# Mutating an antibody against a Clostridium Hpt domain-containing protein

The target is an Hpt domain-containing protein from Clostridium: MQERFLLELKEIGVDIDGAISRLCNNIDLYKKLLNKFLEDKNFEMLIDSLENSDYKNIEIYAHTLKGLSGNLGFVELSKTCAEMVESIRKEELDSLSNIEEKIKSQYMELTTLIRMF

The starting antibody Fv is: VH: EVQLQESGPSLVKPSQTLSLTCSVTGDSKSILLWSWIRKFPGNKLEYMGYINSYGKTGYHPSLKSRISITRDTSKNQYYLQLNSVTTEDTATYYCASLWQGVWGAGTTVTVSS VL: DIVLTQSPATLSVTPGDSVSLSCRASQSIILGLHWYQQKSHESPRLLIKYASISVSGIPSRFSGSGSGTDFTLSINSVETEDFGMYFCQQAYGEIFTFGGGTKLEIK

Backbone model:
């Protein structure tokens, strides 16, 4: 039986099985990386860069957040971050405000629920 | 599409236990946290606590010694118990899914002899 | 506990005025701040989630801003149906908390 906290993460849409498998089934490492993610400043830096229309840093922080999210099984957040990176690289900037709102909602909802587990 | 409704007594005597039920109808599978909130006379809100879909609870520190939130998933109901009430517990009590911004209509409970 | 301090406690205005309501958190909550409206005899109504995201069906005259510890709800051109209580609520910590509220009333 998996730990209760892992089942809770699955219920909120985290790909826990994929993430744990990529870590060679090391659940303790997953927990450590999860805690580091909750303390990570890339989201705050991304938000700040968006407020300043600093597209170079938007791409950097969104790309970093995409990777961190993907490693932990946060599939939807990783996908939305990838959309932001792609929009910057293709200079398709009209959709950024919608993508920004999705990232804000997804990140804050996910991290709040994880803190309450 | 989801609806919440509180039910329970409108009058409780001091030192007794206040027991309320939150009944959920509609599509609730996206709801992960069920909260109890109360509004005091004077328009102050207090977040009392929550229960998640796996039965884990979290309680406001000032209530931790007297509060219990439980559930019956087969009935799609969530329960609040508040022990040893005083007149200071007089309030309108809400159940809510704050995640979705869905609130019950509220039930007013008076604690009086 | 994360304490939310709302100011002013009461805001008296004439319809058509534009106003700002303040909410300050005792520690950084990043964007974890929601705004609610509560009119007499009604349940609270979510206006703004995560500091600045408008909820579907909420009039565009309501907007939110801020991050970290300082947050603002702005009402551009107050209408008569806007009078009532406004609460901020943090959804960041292990337990949620509400601000003390701001009463928006007619001058």
């Amino acid at each position: 039986m998996q730990e209760r906290f892992l089942l809770e993460l699955k219920e909120i849409g985290v790909d826990i099985d994929g993430a744990i498998s990529r870590l060679c089934n090391n659940i303790d490492l997953y927990k450590k990386l999860l805690n580091k993610f909750l303390e990570d400043k890339n989201f705050e830096m991304l938000i700040d860069s968006l407020e300043n229309s600093d597209y170079k840093n938007i791409e950097i922080y969104a790309h970093t957040l995409k990777g961190l999210s993907g490693n932990l099984g946060f599939v939807e957040l990783s996908k939305t971050c990838a959309e932001m990176v792609e929009s910057i690289r293709k200079e398709e900037l009209d959709s950024l405000s919608n993508i920004e709102e999705k990232i804000k909602s997804q990140y804050m909802e996910l991290t709040t629920l994880i803190r309450m587990f | 599409e989801v609806q919440l409704q509180e039910s329970g007594p409108s009058l409780v005597k001091p030192s007794q236990t206040l027991s309320l039920t939150c009944s959920v109808t509609g599509d609730s599978k996206s709801i992960l946290l069920w909260s109890w909130i109360r509004k005091f006379p004077g328009n102050k809100l207090e977040y009392m606590g929550y229960i998640n879909s796996y039965g884990k609870t979290g309680y406001h520190p000032s209530l931790k010694s007297r509060i219990s939130i439980t559930r019956d998933t087969s009935k799609n109901q969530y329960y609040l118990q508040l022990n040893s009430v005083t007149t200071e517990d007089t309030a309108t009590y809400y159940c809510a899914s704050l995640w979705q911004g869905v609130w019950g209509a509220g039930t007013t409970v008076t604690v009086s002899s | 506990d994360i304490v939310l301090t709302q100011s002013p406690a009461t805001l008296s205005v004439t319809p058509g005025d534009s106003v700002s309501l303040s909410c300050r958190a005792s520690q950084s909550i990043i964007l974890g701040l929601h705004w609610y409206q509560q009119k007499s005899h009604e349940s609270p109504r979510l206006l703004i989630k995560y500091a600045s995201i408008s909820v579907s069906g909420i009039p565009s005259r309501f907007s939110g801003s801020g991050s970290g510890t300082d947050f603002t709800l702005s009402i551009n051109s107050v209408e008569t149906e806007d009078f009532g209580m406004y609460f901020c609520q943090q959804a960041y910590g292990e337990i949620f908390t509400f601000g003390g509220g701001t009463k928006l009333e007619i001058k």

Every structure and outcome here is computed, and none is measured in an assay.

## The heavy-chain loops and the target's glutamates

The first mutant changes H:Leu32 to Lys, H:Ser53 to Arg and L:Ala91 to Leu. (H: and L: mark the heavy and light chains, target residues have no prefix, and each chain is numbered sequentially.) H:Leu32 rests against Glu11 and Ile12, H:Ser53 hydrogen-bonds to Glu11, and the L:Ala91 backbone bonds to Thr112. Carrying these mutations, the binder is predicted to attach more firmly, and this becomes the working design.

H:Lys32 touches Ile12 and Leu113 and forms a salt bridge with Glu109, H:Arg53 forms another with Glu11, and L:Leu91 keeps the backbone bond. Pairing positive side chains with an acidic surface probably helps, though no mutation can be credited alone.

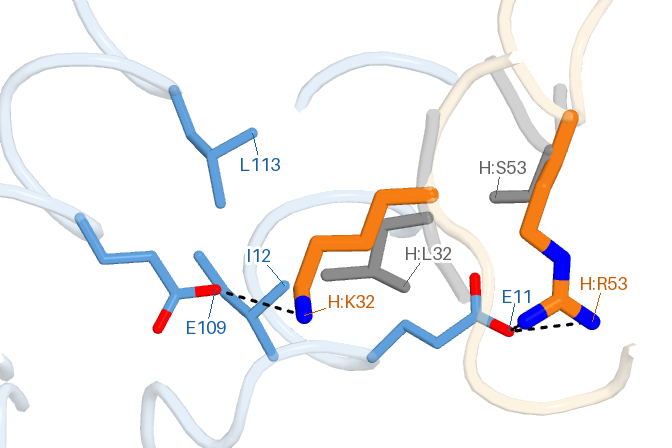
H:Leu32 to Lys and H:Ser53 to Arg, old side chains gray and new orange, with target Glu11, Ile12, Glu109 and Leu113 in blue. Here and below, any dashes link polar atoms that lie close in one sampled model; the text goes by what most predictions agree on, which may be fewer bonds.

Next, H:Lys32 to Phe and H:Arg53 to Asp replace both salt-bridging residues, while L:Ile53 to Ser shortens a side chain touching Glu101. Judged against the working design, the predicted hold is far looser. No reliable pose emerges, but an aspartate facing Glu11 would plausibly be repelled.

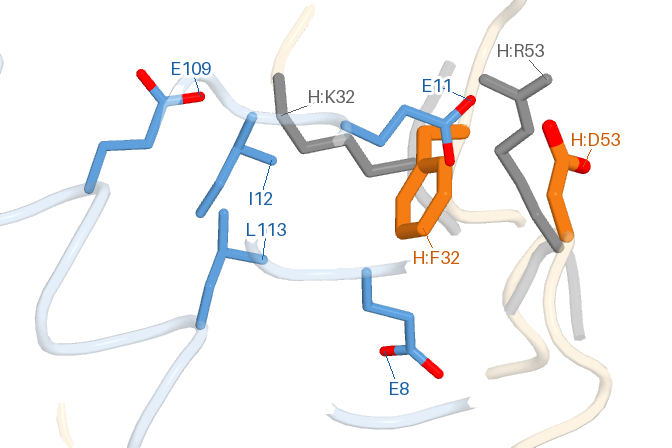
H:Lys32 to Phe and H:Arg53 to Asp, overlaid on the earlier pose near Glu11 and Glu109.

H:Asn52 to Ser alters a hydrogen-bond partner of Glu8. Modelled binding moves neither up nor down, and the asparagine stays. Serine only grazes Glu8, and H:Lys56 loses its bond to the Met116 backbone, so neither bond appears essential.

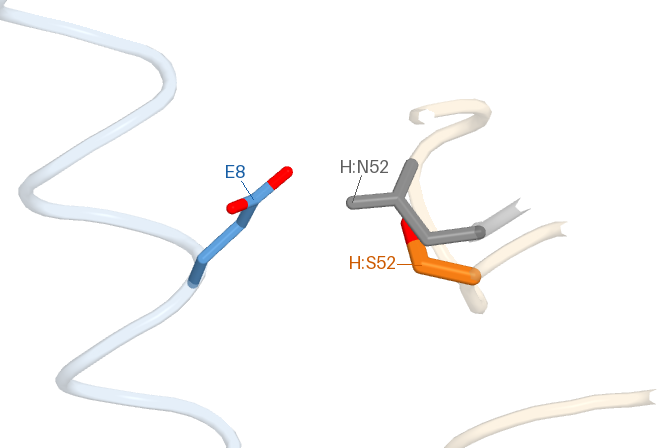
H:Asn52 to Ser beside Glu8.

Another mutant combines H:Tyr54 to Phe, H:Lys56 to Leu and L:Ile53 to Met. The tyrosine lies against Arg4, Leu7 and Glu8, hydrogen-bonding to Glu11 and, through its backbone, to Arg4. The lysine bonds to the Met116 backbone, and the isoleucine meets Glu101. This binder is expected to attach far less firmly. Its placement is too uncertain for contacts to explain why.

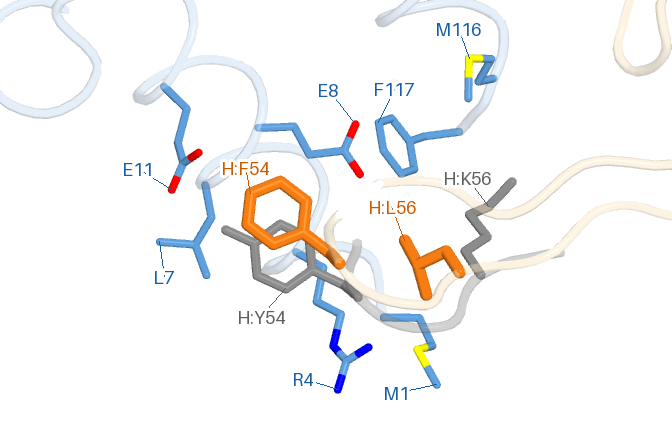
H:Tyr54 to Phe and H:Lys56 to Leu near Arg4, Glu8, Glu11 and Met116.

H:Tyr54 to Phe returns, now with L:Leu31 to Tyr and L:Leu91 to Ile. L:Leu31 sits among Phe43, Ile47, Lys104 and Met108, and the L:Leu91 backbone bonds to Thr112. The computed hold is neither firmer nor looser, so the working design stands. Both light-chain positions keep their contacts, while H:Phe54 still packs but makes neither hydrogen bond. Packing may be what matters there.

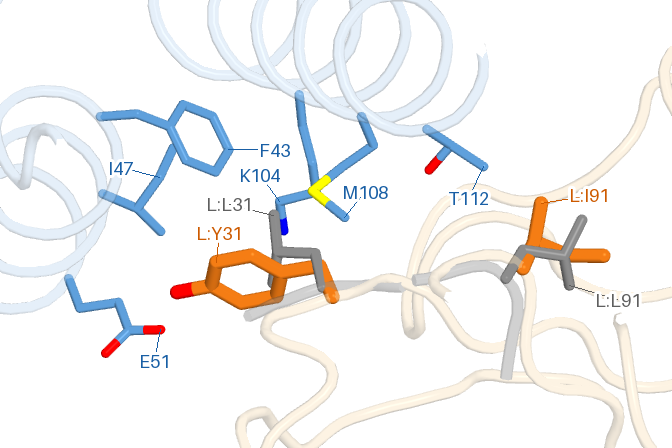
L:Leu31 to Tyr and L:Leu91 to Ile with Phe43, Ile47, Met108 and Thr112.

H:Lys56 to Leu now comes alone, replacing the side chain bonded to the Met116 backbone. Predicted binding moves downward. Leucine touches Phe117 instead. The H:Ser52 mutant sheds the same bond without penalty, so the lost charge or leucine's fit may be the better explanation.

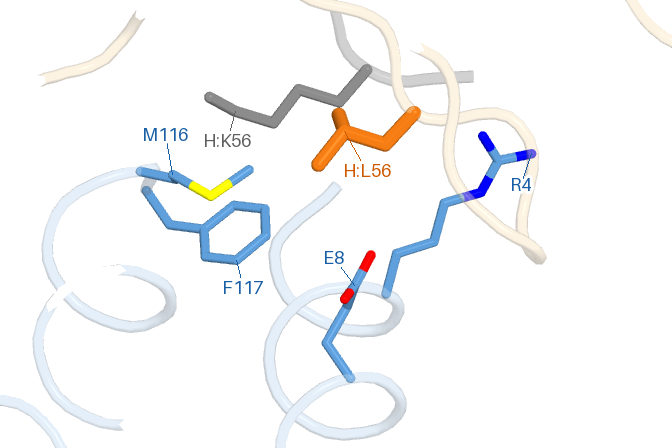
H:Lys56 to Leu with Arg4, Glu8, Met116 and Phe117.

## Both chains along the Met108 helix

H:Tyr50 to His, L:Tyr50 to Asp and L:Tyr92 to Thr replace three tyrosines. The first touches Met116, the second Ser105, Met108 and Glu109, and the third Arg115. The binder is predicted to attach far less firmly, with no dependable pose. Smaller side chains probably sacrifice packing, and L:Asp50 would put a negative charge near Glu109.

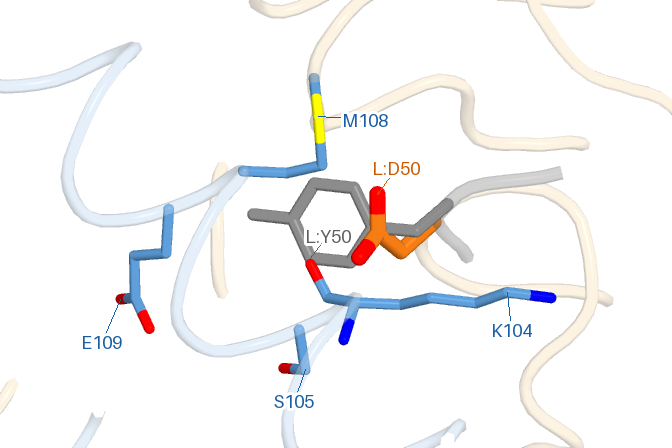
L:Tyr50 to Asp, overlaid on the earlier pose near Ser105, Met108 and Glu109.

The next mutant carries H:Lys32 to Tyr, H:Tyr54 to Leu and H:Lys56 to Ile, whose old side chains make polar contacts with Glu109, Glu11 and Met116, respectively. Against the working design, its modelled hold is far looser. H:Tyr32 keeps Ile12 and Leu113 but has no salt bridge, H:Leu54 touches only Glu8, and H:Ile56 meets Arg4 and Glu8. The combined loss of polar contacts and packing may be responsible.

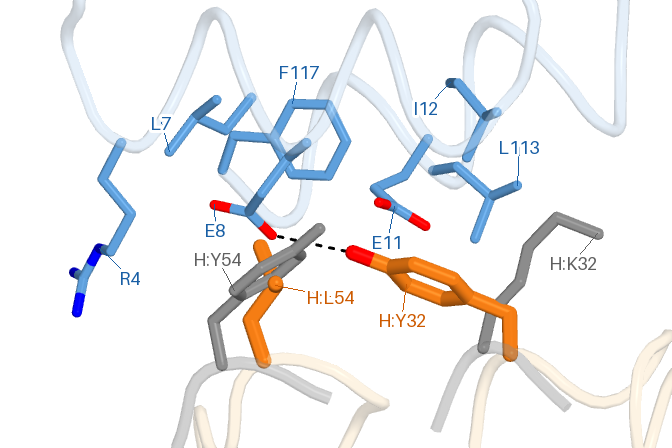
H:Tyr54 to Leu and H:Lys32 to Tyr with Glu8, Glu11, Ile12 and Leu113.

H:Lys32 to Trp, L:Gly32 to Leu and L:Tyr92 to Glu change the partner of Glu109, a glycine just brushing Met108, and the ring against Arg115. Computed binding moves sharply downward. Without a trustworthy pose, crowding by the two enlarged side chains is only a guess.

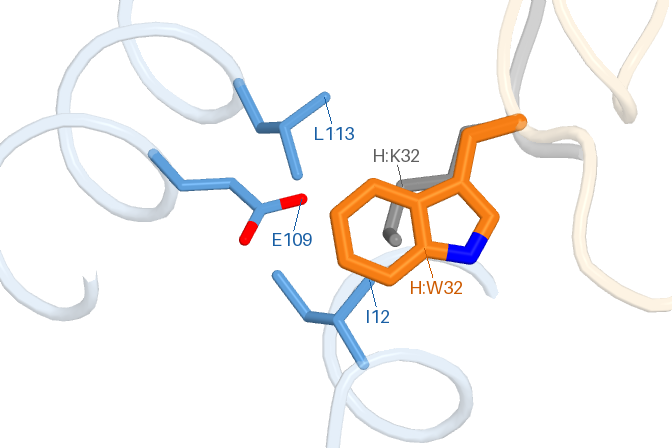
H:Lys32 to Trp, overlaid on the earlier pose near Ile12, Glu109 and Leu113.

## The Phe43 patch and its neighbors

H:Arg53 to Leu, L:Leu31 to Arg and L:Tyr50 to Leu alter the bridge to Glu11, the contact with Phe43 and Ile47, and the ring over Met108. The binder is expected to attach much less firmly, and its position is unresolved. Among other possible costs, arginine would bring charge into a largely nonpolar patch beside the positive Lys104.

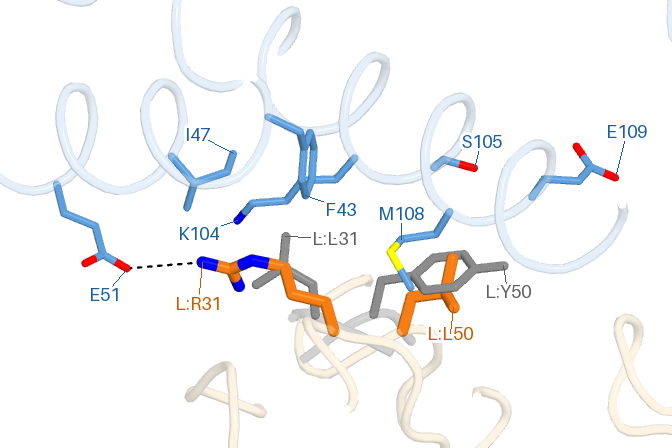
L:Leu31 to Arg and L:Tyr50 to Leu with Phe43, Ile47, Lys104 and Met108.

At the same patch, L:Leu31 to Lys comes with H:Trp99 to Tyr and L:Phe96 to Gln. The tryptophan covers Glu109, Thr112 and Leu113, and the phenylalanine Thr112 and Met116. The predicted hold is far looser. No clear pose results, though all three mutations plausibly reduce hydrophobic packing.

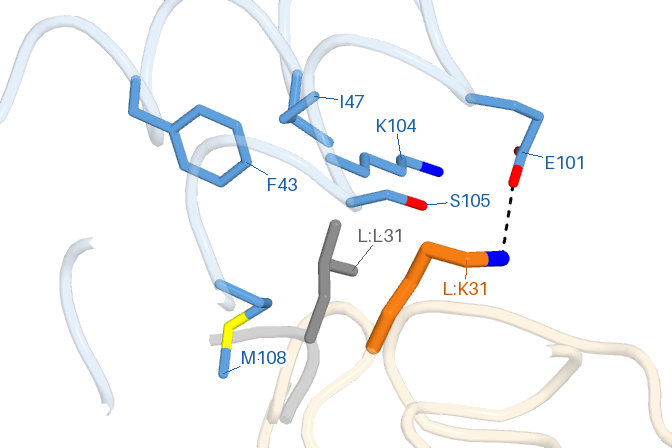
L:Leu31 to Lys among Phe43, Ile47, Lys104 and Met108.

L:Leu31 to Ile, L:Tyr92 to Trp and L:Phe96 to Met change the residues facing the Phe43 patch, Arg115, and Thr112 with Met116. Per the model, binding moves downward. L:Ile31 misses Ile47, L:Met96 misses Thr112, and L:Trp92 leans on Met108 while its backbone bonds to Arg115. Heavy-chain contacts around Glu8 also rearrange. Shape seems to count even among hydrophobic side chains.

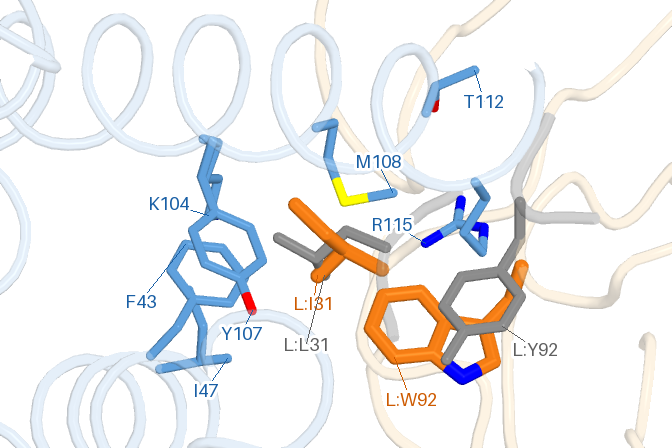
L:Leu31 to Ile and L:Tyr92 to Trp with Phe43, Ile47, Met108 and Arg115.

## CDR-H2 at the Arg4 helix, CDR-L2 at Ser105

H:Tyr50 to Asp, H:Tyr54 to Val and L:Tyr92 to Trp replace rings lying on Met116, the Arg4 helix and Arg115. The binder is predicted to attach far less firmly. H:Asp50 finds no lasting contact, H:Val54 touches Arg4 and Phe117, and H:Asn52 loses its bond to Glu8. This suggests that the loop sits differently once its two rings are gone.

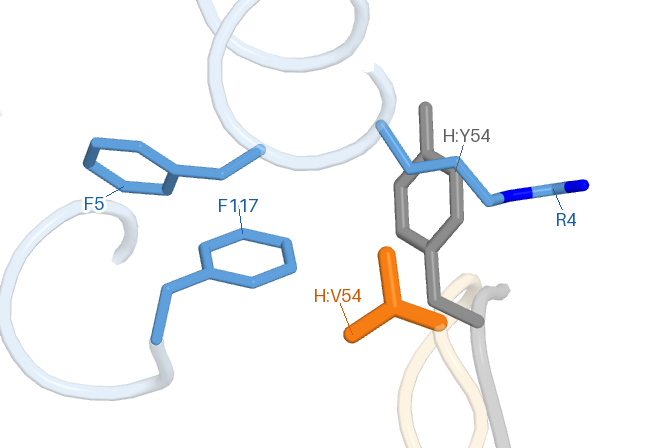
H:Tyr54 to Val near Arg4, Phe5 and Phe117, with the old binder overlaid on the new pose.

H:Tyr54 to Leu now appears alone, replacing the ring that touches Arg4, Leu7 and Glu8 and bonds to Glu11. Judged against the working design, the modelled hold is firmer, and the mutation is carried forward.

Leucine keeps the backbone bond to Arg4 and nestles against Leu7, Glu8 and Glu11, while H:Lys56 loses its bond to Met116. Leucine may fit Leu7 and the glutamates' nonpolar stems better than a ring does. It also appears in the poor mutant with H:Tyr32 and H:Ile56, which shows how a combination can conceal a useful mutation.

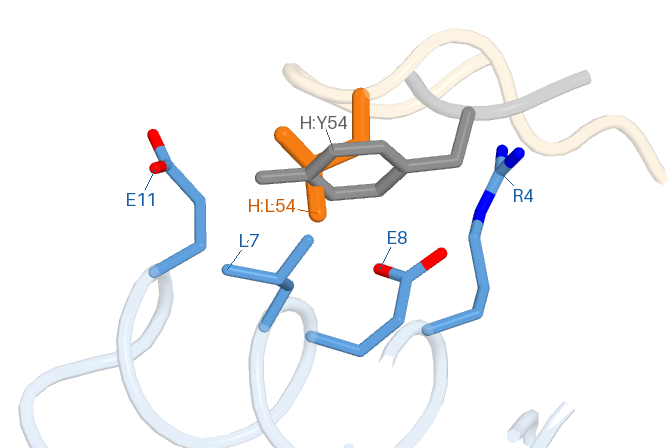
H:Tyr54 to Leu with Arg4, Leu7, Glu8 and Glu11.

Next come H:Lys32 to Arg, L:Tyr50 to Phe and L:Phe96 to Leu. The lysine bridges to Glu109, the tyrosine covers Ser105, Met108 and Glu109, and the phenylalanine spans Thr112 and Met116. Predicted binding moves downward. L:Phe50 keeps its contacts, but H:Arg32 makes no salt bridge, L:Leu96 misses Thr112, and L:Tyr92 loses a backbone bond to Arg115. Any of these could contribute.

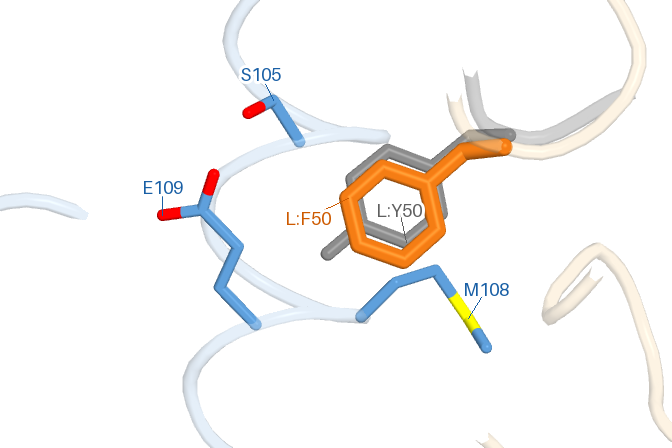
L:Tyr50 to Phe against Ser105, Met108 and Glu109.

H:Leu33 to Met, H:Lys56 to Phe and L:Tyr50 to Trp change residues currently touching Met116, Phe117 and the surface around Met108, respectively. The binder is expected to attach more firmly, and all three join the working design.

H:Met33 and L:Trp50 keep their predecessors' partners. H:Phe56 lies across Arg4, Leu7 and Glu8, and Arg4 gains hydrogen bonds from H:Tyr50 and the H:Thr57 backbone. These gains, perhaps with tryptophan's broader ring, seem to outweigh H:Lys32 losing Ile12 and its bridge to Glu109.

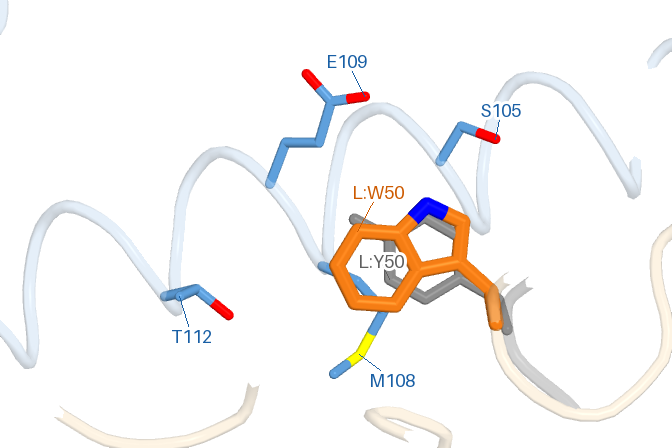
L:Tyr50 to Trp with Ser105, Met108, Glu109 and Thr112.

L:Ile53 to Pro alters a residue resting on Glu101 and Lys104. The computed hold is looser, so isoleucine stays. Proline scarcely reaches Glu101, and L:Leu31 loses Met108. Its short reach and constrained backbone probably disturb the light chain's packing.

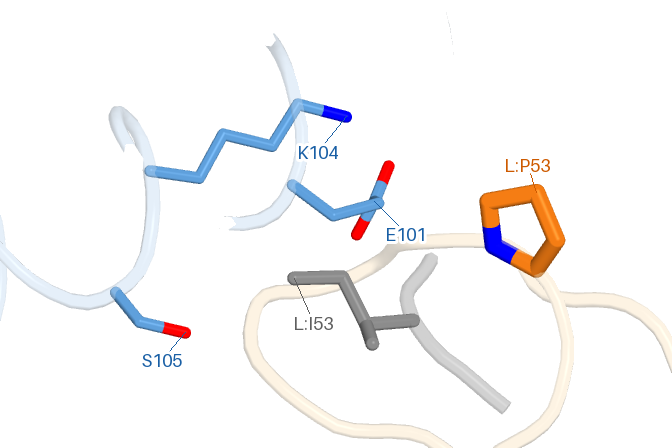
L:Ile53 to Pro near Glu101, Lys104 and Ser105.

## The whole interface

The best design carries H:Leu32 to Lys, H:Leu33 to Met, H:Ser53 to Arg, H:Tyr54 to Leu, H:Lys56 to Phe, L:Tyr50 to Trp and L:Ala91 to Leu. Its predicted binding is far stronger than the starting antibody's, and its interface is modelled with confidence.

Its sequence is: VH: EVQLQESGPSLVKPSQTLSLTCSVTGDSKSIKMWSWIRKFPGNKLEYMGYINRLGFTGYHPSLKSRISITRDTSKNQYYLQLNSVTTEDTATYYCASLWQGVWGAGTTVTVSS VL: DIVLTQSPATLSVTPGDSVSLSCRASQSIILGLHWYQQKSHESPRLLIKWASISVSGIPSRFSGSGSGTDFTLSINSVETEDFGMYFCQQLYGEIFTFGGGTKLEIK

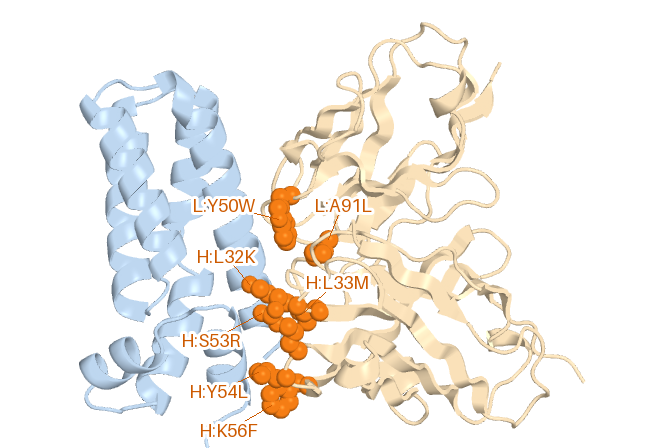
The final complex, target pale blue and binder pale orange, with side chains that differ from the start as orange spheres.

Along the Arg4 helix, the predictions favor a positive H:Arg53 facing Glu11, with hydrophobic packing from H:Leu54 and H:Phe56. Only the leucine's benefit is shown in isolation. Lysine is the best-supported choice at H:32, although its salt bridge does not persist.

Along the Met108 helix, they favor aromatic rings at H:50, H:99, L:50, L:92 and L:96, on evidence from combined mutations. L:31 suits an uncharged side chain that reaches both Phe43 and Ile47, such as leucine or tyrosine, and L:53 suits isoleucine.

They disfavor proline at L:53 and leucine at H:56. Less certainly, they argue against acidic residues facing the target's glutamates, positive charge in the Phe43 patch, and smaller replacements for the rings along the Met108 helix.